# A Nanobody Against the Helical Face of a DUF6455 Domain Protein

The target is a DUF6455 domain-containing protein from Rhodobacterales, possibly one domain of a longer chain. The binder is a nanobody.

Target sequence: MPIDFSVRPLGDPMHHFWLAQSMAKATGVDLVGAMQGGRIAQQDWADMITHCRGCAWAEGCAHWLDAQESGMADVPSDCVNAAVFTGLKT
Starting nanobody sequence: EVQLVESGGGLVQPGGSLRLSCAASDYTFSDDMIGWYRQAPGKGREFVAAIGLDGPALYADSVKGRFTISRDNSKNTVYLQMNSLRAEDTAVYYCAAFWRETYYHLYWGQGTQVTVSS

Structure prediction before any mutation:
């Protein structure tokens, strides 16, 4: 069997942008307020999206998000940005 | 059917500015994620910037600090303000939309040429 040492490409930036913004919305994280309050910078947000683009749970994340309506969900532990989102909740 | 129409491309000197516009002709932007990609000759399509209904915008590292994406829902339009343009920014710029109903598909405009002549 041939062995492929290819590095897995990152996911599409716009798709993961949608996932990360939707996760914030579903879990009640106010990204704009956090940024205005200096809790995250624009670079931190860009880094979160880059991190999300490497997530192996992207399809599961999308399905989980489809089930959410209230903005009251706990941040799922499968989210690669869970620690950041949890730290920003108020 | 939704159609995305770009405008504002053209020829500009290095260091110059252009403002691109993207409008939907049959649909009012709402929860959609709208963004810009670009494609230089012989290269793949490259992400540039994106914006949602609210929340912070996202930029590619290569354009941070020079490009600003914004949306004006009253005009059903998304803009890309491009400042400090460089020869490397020469490309066809495509508006792209990510509709909620089509999570796995980007819808593309026809593209607008931006040429930065050194």
């Amino acid at each position: 069997m041939p062995i492929d040492f290819s590095v897995r490409p990152l996911g599409d930036p716009m798709h993961h942008f949608w996932l990360a913004q939707s996760m914030a919305k579903a879990t009640g994280v106010d990204l704009v307020g956090a940024m205005q309050g200096g809790r995250i910078a624009q670079q931190d947000w860009a880094d979160m999206i880059t991190h999300c683009r490497g997530c192996a749970w992207a399809e599961g994340c999308a399905h989980w998000l489809d089930a959410q309506e209230s903005g009251m969900a706990d941040v799922p532990s499968d989210c690669v940005n869970a620690a950041v989102f949890t730290g920003l909740k108020t | 059917e939704v159609q995305l129409v770009e405008s504002g491309g053209g020829l500009v000197q290095p260091g110059g500015s252009l403002r691109l516009s993207c409008a939907a002709s049959d649909y009012t932007f709402s929860d959609d994620m709208i963004g810009w990609y670009r494609q230089a000759p012989g290269k793949g399509r490259e992400f540039v910037a994106a914006i949602g209904l609210d929340g912070p915008a996202l930029y590619a590292d290569s354009v941070k600090g020079r490009f600003t994406i914004s949306r004006d829902n009253s005009k059903n339009t998304v803009y890309l303000q491009m400042n400090s343009l460089r020869a490397e920014d020469t490309a066809v710029y495509y508006c792209a939309a990510f509709w909620r109903e089509t999570y796995y598909h980007l819808y593309w405009g026809q593209g607008t040429q931006v040429t930065v002549s050194s």

Residues are numbered sequentially along each chain as shown, not by an antibody scheme. All structures here are models, and every verdict on binding is a prediction drawn from a modelled interface; nothing was measured.

The site lies mostly on target helices. Its apolar part includes Pro13, Met14, Phe17, Trp18, Leu31, Val32, Met35, Trp45, Ala46 and Ile49. Around these sit polar or charged residues: Asp12, His15, Gln21, Lys25, Gln42, Gln43 and Asp66. In the starting model, CDR1 of the binder met Phe17 and Trp18, CDR2 covered the stretch from Phe17 to Ile49, and CDR3 reached Met14, His15, Trp18 and Asp66. The framework helped too: binder Tyr37 touched Asp12 and Met14, and binder Phe47 packed against Pro13. Each mutant below was built on the current lead, which at first was the starting design.

1. The first mutant carried Ala96→Phe + Leu106→Val, both in CDR3. Ala96 had made only slight contact with target Met14, while Leu106 packed against that same methionine. Predicted affinity after the pair stood far below that of the current lead, which was kept. The model settled on no reliable placement, so no new contacts can be read. One possible reason is size: Phe is much bulkier than Ala, and Val is smaller than Leu, so the fit around Met14 may have suffered.

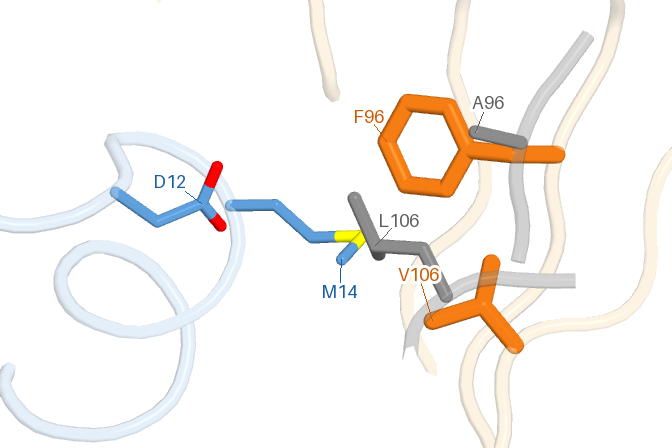
Leu106→Val and Ala96→Phe in close-up, with the old side chains gray, the new ones orange, and target Asp12 and Met14 blue. These views use one predicted model apiece and draw its polar contacts as dashes; the discussion ignores those that don't recur across predictions.

2. The next mutant combined Gly52→Leu in CDR2 with Tyr103→Asn in CDR3. Gly52 had lightly touched target Phe17 and Gln21; Tyr103 packed against Trp18 and Asp66 and hydrogen-bonded to Asp66. The double substitution was predicted to reduce affinity for the target, and the lead stayed. Leu52 now packed against Gln21, but Asn103 held no lasting contact. Asn has no aromatic ring to lay against Trp18, which may have contributed.

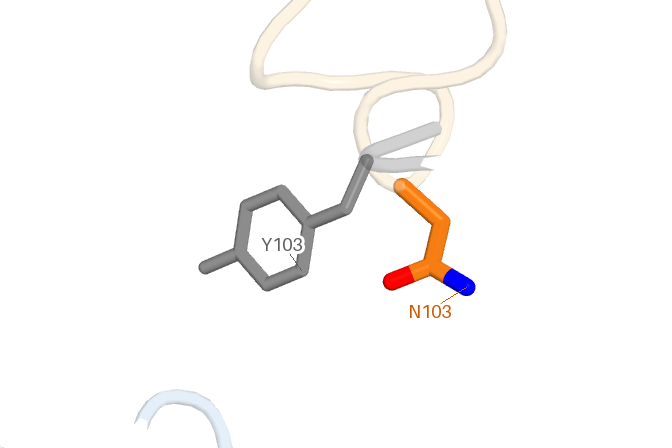
Tyr103→Asn in close-up, the old binder laid onto the new pose, with no target residue near enough to be drawn.

3. Here the mutations were Met33→Phe in CDR1 and Gly55→Gln in CDR2. Met33 had packed against target Phe17 and Trp18, and Gly55 had only brushed Gln21 and Val32. The predicted binding verdict was worsened, and the lead was unchanged. Yet contacts were added: Phe33 kept its partners and reached Gln21, while Gln55 packed against Gln21 and Leu31 and hydrogen-bonded to the backbone of Leu31. Binder Tyr103 lost its hydrogen bond to Asp66, but the contacts as a whole do not explain the result.

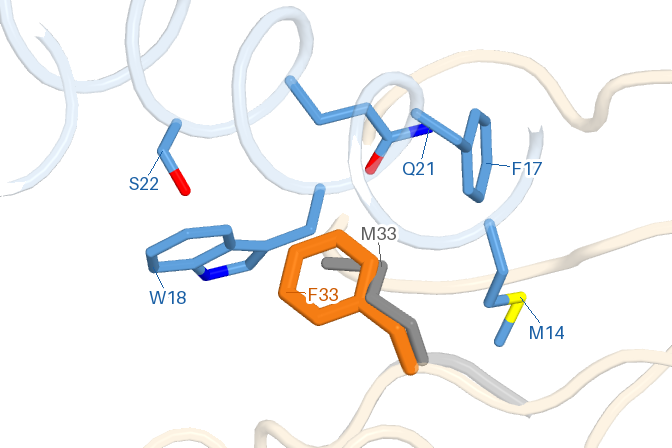
Met33→Phe in close-up, with target Met14, Phe17, Trp18, Gln21 and Ser22.

4. This mutant paired Pro56→Tyr with Leu58→Val, both in CDR2. Pro56 had packed against target Leu31, Met35 and Trp45, with a backbone hydrogen bond to Trp45; Leu58 packed against Phe17, Ala46 and Ile49. The consequence for complex formation was predicted to be a loss, so the lead stood. Tyr56 gained contacts with Ile40 and Gln42 and hydrogen bonds to the backbone of Leu31 and Met35. Val58, however, no longer packed against Ala46, and Tyr103 let go of Asp66. The shorter Val side chain may have left part of the apolar surface uncovered.

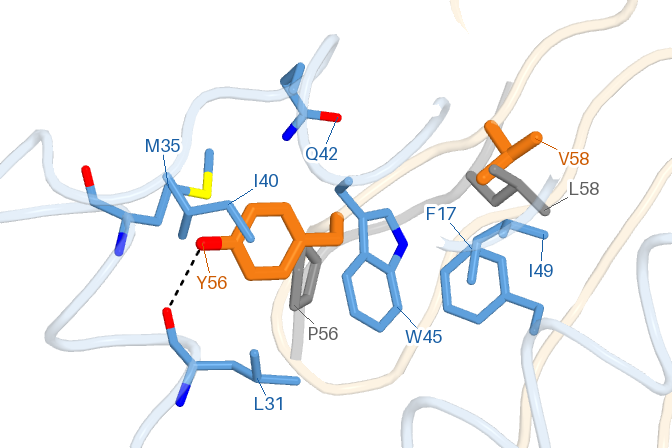
Pro56→Tyr and Leu58→Val in close-up, with target Phe17, Leu31, Met35, Ile40, Gln42, Trp45 and Ile49.

5. Gly35→Pro in CDR1 was joined to Asp54→Asn in CDR2. Gly35 had slight contact with target Met14, and the backbone of Asp54 hydrogen-bonded to Gln21. Predicted affinity after this pair stood far below that of the lead, which was retained. Again the model gave no dependable placement, and so no contacts to compare. Proline restricts the backbone far more than glycine does, which could have disturbed the loop.

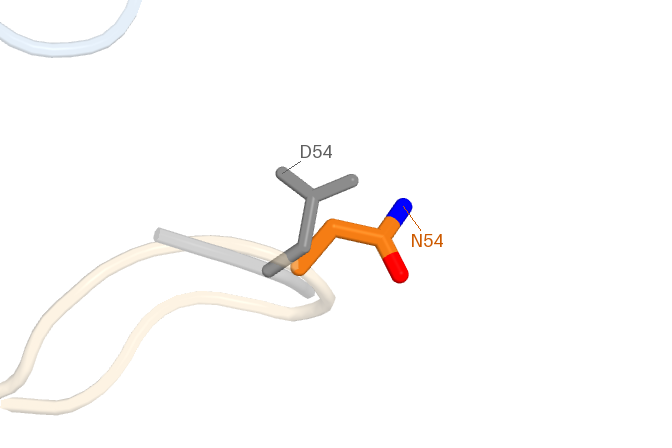
Asp54→Asn in close-up, the mutant laid onto the earlier design's pose, with no target residue near enough to be drawn.

6. Gly52→Leu returned, now with Leu106→Thr in CDR3. As before, Gly52 lightly touched target Phe17 and Gln21, and Leu106 packed against Met14. The double substitution was predicted to reduce affinity sharply, and the lead remained. Leu52 packed against Gln21, whereas Thr106 had no lasting contact. Binder Met33 and Ala96 moved onto Met14, but the backbone hydrogen bonds from Pro56 and Ala57 to Trp45 were lost. Thr is smaller and more polar than Leu, so it probably suits the neighbourhood of Met14 less well.

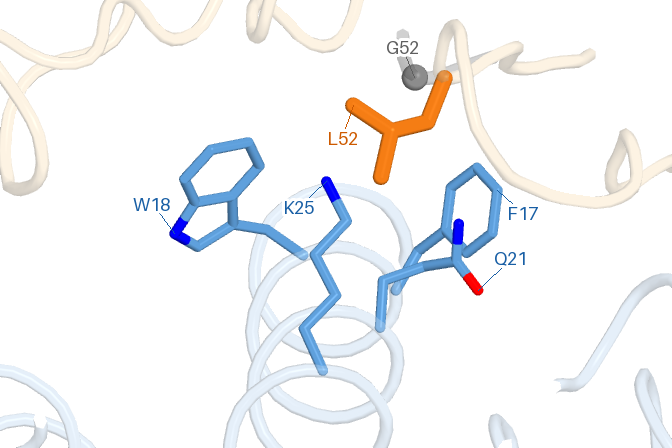
Gly52→Leu in close-up, with target Phe17, Trp18, Gln21 and Lys25.

7. Two CDR2 glycines were replaced together: Gly52→Trp + Gly55→Phe. Between them they had made only light contact with target Phe17, Gln21 and Val32. The predicted verdict was much worsened, and the lead was kept. No trustworthy placement emerged, so the new contacts are unknown. Two large aromatic rings in place of two glycines may simply have been too bulky for this close-fitting loop.

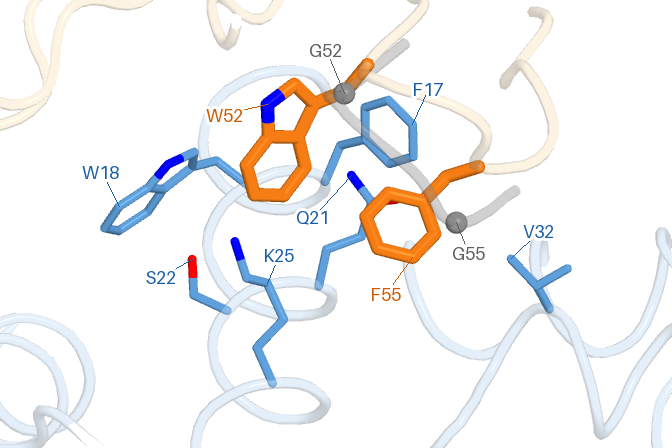
Gly52→Trp and Gly55→Phe in close-up, with target Phe17, Trp18, Gln21, Ser22, Lys25 and Val32.

8. The CDR2 pair Asp54→Leu + Pro56→Ile came next. The backbone of Asp54 had hydrogen-bonded to target Gln21; Pro56 packed against Leu31, Met35 and Trp45 and hydrogen-bonded through its backbone to Trp45. For complex formation the predicted consequence was almost no difference, and the lead did not change. Leu54 packed against Val32 instead, and Ile56 kept all three packing partners. Several hydrogen bonds vanished, including that of Tyr103 to Asp66. Retained apolar packing may have offset those losses.

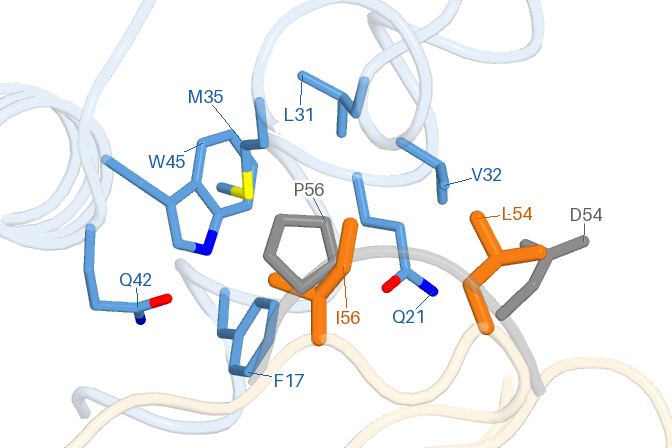
Pro56→Ile and Asp54→Leu in close-up, with target Phe17, Gln21, Leu31, Val32, Met35, Gln42 and Trp45.

9. Ile51→Val was combined with Pro56→Val, again in CDR2. Ile51 had grazed target Phe17, and Pro56 had the contacts just described. Predicted affinity after the pair stood about level with that of the lead, which stayed in place. Val51 still grazed Phe17, while Val56 kept its packing and added Phe17. Binder Met33 and Phe98 gained Met14, but the hydrogen bonds of Pro56 and Ala57 to Trp45 and of Tyr103 to Asp66 disappeared. Apolar gains and polar losses plausibly balanced.

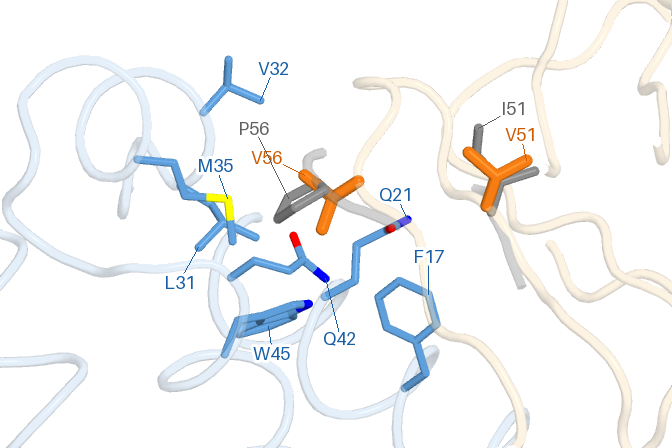
Pro56→Val and Ile51→Val in close-up, with target Phe17, Gln21, Leu31, Val32, Met35, Gln42 and Trp45.

10. In this mutant two neighbours in CDR2 became serine: Asp54→Ser + Gly55→Ser. Asp54 had offered target Gln21 a backbone hydrogen bond, and Gly55 had slight contact with Gln21 and Val32. The substitution was predicted to be roughly neutral for affinity, and the lead was not replaced. Ser54 made only light contact, but Ser55 packed against Phe17 and Gln21 and hydrogen-bonded to Gln21. Binder Asp31 also formed a salt bridge with Lys25. The small, polar serine at 55 may have made up for what was lost at 54.

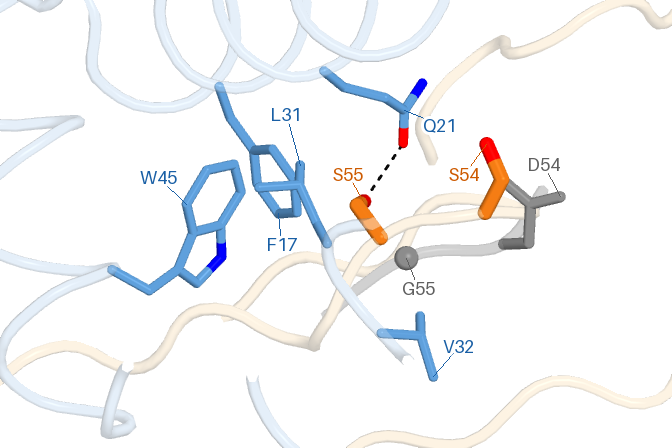
Gly55→Ser and Asp54→Ser in close-up, with target Phe17, Gln21, Leu31, Val32 and Trp45.

11. Gly35→Val in CDR1 was tested with Gly52→Phe in CDR2. Gly35 had barely met target Met14, and Gly52 had lightly touched Phe17 and Gln21. The predicted verdict was worsened, and the lead held. Both new side chains did find partners, Val35 on Met14 and Phe52 on Phe17 and Gln21. The whole binder shifted, however, and framework Tyr37 lost Asp12 and Met14 while Phe47 lost Pro13. Added bulk at the two glycines may have displaced the framework.

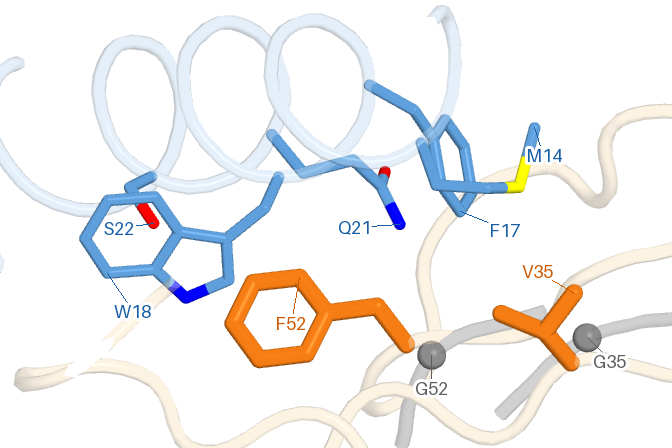
Gly52→Phe and Gly35→Val in close-up, with target Met14, Phe17, Trp18, Gln21 and Ser22.

12. Gly55→Thr in CDR2 was paired with Phe98→Leu in CDR3. Gly55 had made its usual light contact with target Gln21 and Val32, and Phe98 packed against His15 and Trp18. The predicted consequence for complex formation was little or no difference, so the lead remained. Thr55 packed against Phe17 and Gln21 and hydrogen-bonded to Gln21. Leu98 kept both partners and added Met14. Leu is still apolar, which probably let it stand in for the ring.

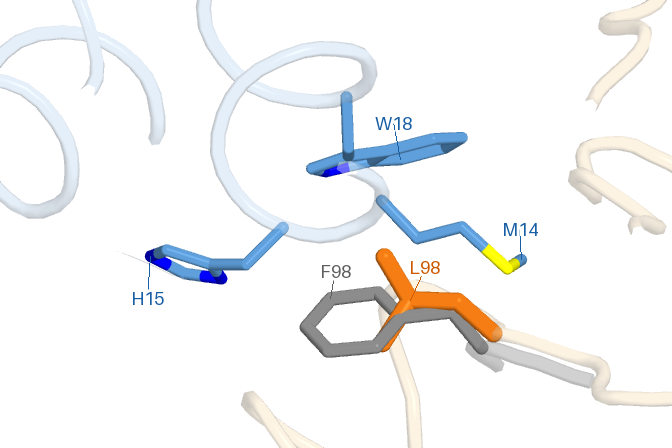
Phe98→Leu in close-up, with target Met14, His15 and Trp18.

13. Met33→Ile in CDR1 was joined to Asp54→Gly in CDR2. Met33 had packed against target Phe17 and Trp18; the backbone of Asp54 had hydrogen-bonded to Gln21. Predicted affinity after the pair stood above that of the lead, so both mutations were carried forward. Ile33 kept its partners and added Met14, while Gly54 only grazed Val32. Asp31 gained a backbone hydrogen bond to Gln21 and a salt bridge with Lys25, though contacts with Trp45 and Trp18 were lost elsewhere. The compact, apolar Ile may suit this greasy patch, but the pair was not separated.

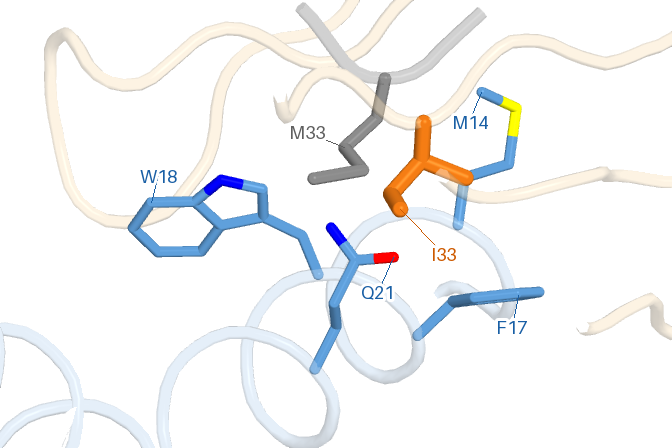
Met33→Ile in close-up, with target Met14, Phe17, Trp18 and Gln21.

14. On this new lead, Pro56→Ile in CDR2 was combined with Leu106→Phe in CDR3. Pro56 now packed against target Leu31, Val32, Met35 and Trp45, and Leu106 still packed against Met14. The double substitution was predicted to enhance affinity, and it became the current lead. Ile56 kept its four partners and added Phe17; Phe106 stayed on Met14; and binder Leu53 came to pack against Gln21. More apolar surface at both positions is a likely reason, with no way to divide the credit.

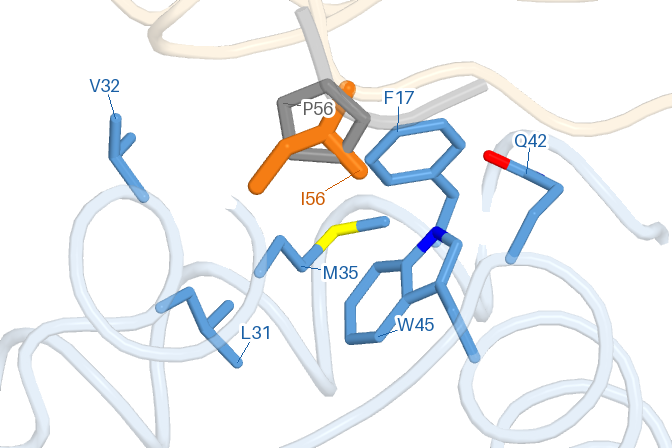
Pro56→Ile in close-up, with target Phe17, Leu31, Val32, Met35, Gln42 and Trp45.

15. The following mutant carried Gly52→Asn + Ala57→Thr, both in CDR2. Gly52 had lightly touched target Phe17 and Gln21, and Ala57 had a backbone hydrogen bond to Gln42. The predicted verdict was improved, and both mutations joined the lead. Asn52 packed against Phe17 and hydrogen-bonded to Gln21. Thr57 had backbone hydrogen bonds to Gln42 and Trp45, plus a further hydrogen bond to Gln42. Leu53 lost its contacts with Gln21. Polar side chains facing two glutamines plausibly helped, though the two changes were not tested apart.

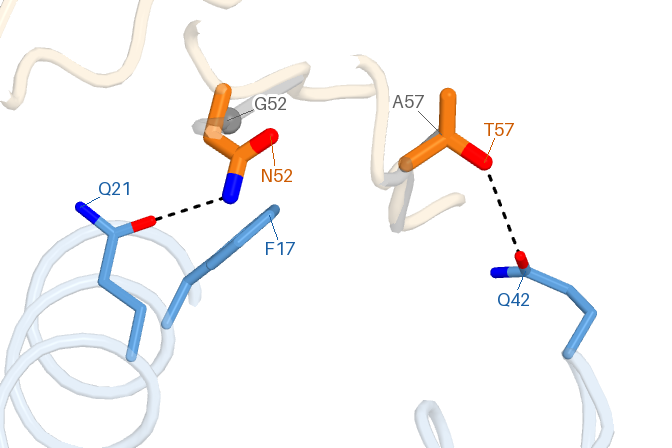
Ala57→Thr and Gly52→Asn in close-up, with target Phe17, Gln21 and Gln42.

16. Asp31→Thr in CDR1 was tried with Phe98→Tyr in CDR3. Asp31 had backbone hydrogen bonds to target Trp18 and Gln21 and a salt bridge with Lys25; Phe98 packed against His15 and Trp18. The predicted consequence for complex formation was little or no difference, and the lead was kept. Thr31 held no lasting contact. Tyr98 added Met14 and a hydrogen bond to His15, and binder Arg100 hydrogen-bonded to the backbone of Ala62. Thr carries no charge to pair with Lys25, but the new polar contacts may have compensated.

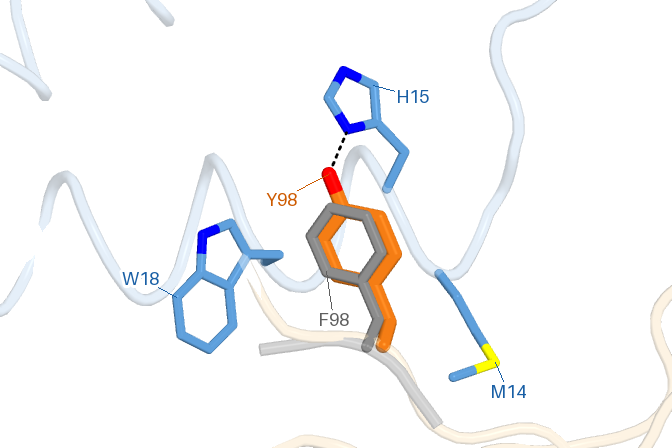
Phe98→Tyr in close-up, with target Met14, His15 and Trp18.

17. Phe98→Tyr was tried again, this time with Trp99→Gln beside it in CDR3. Phe98 packed against target His15 and Trp18 as before, and Trp99 had only slight contact with Trp18. Predicted affinity after the pair stood about level with that of the lead, which was unchanged. Tyr98 kept its packing and hydrogen-bonded to His15, while Gln99 had no lasting contact. Little was lost at 99 because little had been there.

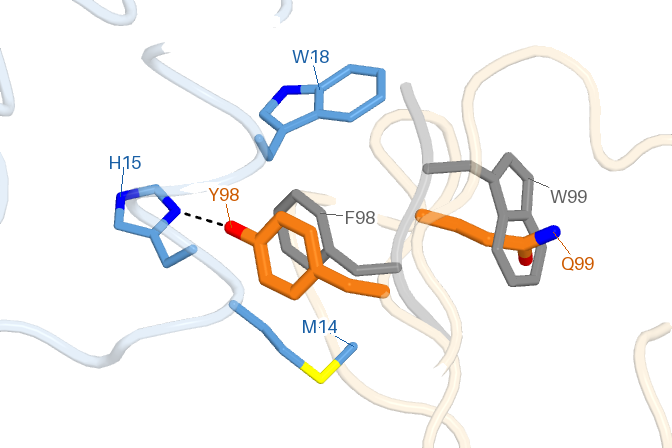
Phe98→Tyr and Trp99→Gln in close-up, with target Met14, His15 and Trp18.

The overall best is therefore the mutant of paragraph 15, which differs from the start by Met33→Ile, Gly52→Asn, Asp54→Gly, Pro56→Ile, Ala57→Thr and Leu106→Phe. It was predicted to bind far better than the starting design, with a confidently modelled interface.

Final nanobody sequence: EVQLVESGGGLVQPGGSLRLSCAASDYTFSDDIIGWYRQAPGKGREFVAAINLGGITLYADSVKGRFTISRDNSKNTVYLQMNSLRAEDTAVYYCAAFWRETYYHFYWGQGTQVTVSS

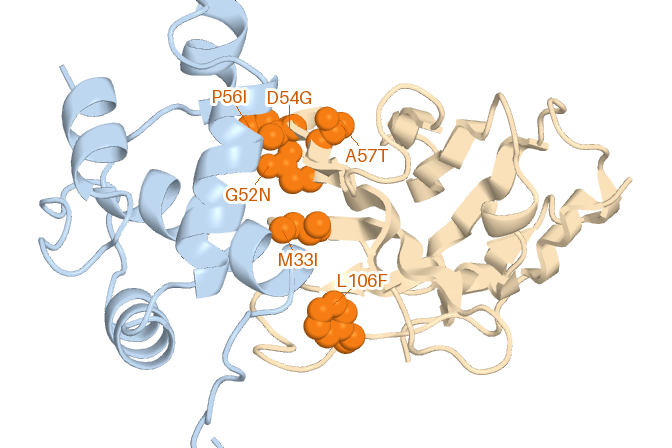
The whole final complex, target pale blue and binder pale orange, with side chains that differ from the start shown as orange spheres.

What does this target want from a binder? The predictions favor apolar side chains over its greasy helical surface, with polar groups where glutamines, Asp12 and Lys25 lie within reach. At binder position 33, compact Ile appeared in a gaining pair and bulkier Phe in a losing one. At 56, Ile and Val kept the packing around Leu31, Met35 and Trp45, whereas Tyr appeared only in a losing pair. At 106, large apolar side chains look best: Phe came with a gain, Val and Thr with large losses. Leu58 is best kept, since its only replacement, Val, came with a loss.

Position 52 favors Asn, which can meet Gln21; Leu, Phe and Trp there all accompanied losses. Thr at 57 adds a hydrogen bond to Gln42. Position 55 accepted small Ser or Thr without clear benefit, but Gln and Phe went with losses. Position 54 looks permissive, as Leu, Ser and Gly all appeared in mutants that held level or gained.

In CDR3, position 98 tolerates Phe, Leu or Tyr, and Tyr103 is worth keeping, although its hydrogen bond to Asp66 seems dispensable. Gly35 is best left alone, as Pro and Val both came with losses, and framework Tyr37 and Phe47 should stay free to reach Asp12, Met14 and Pro13. The salt bridge from Asp31 to Lys25 looks useful but not essential. Because every mutant changed two residues at once, these are leanings for each position, not proofs.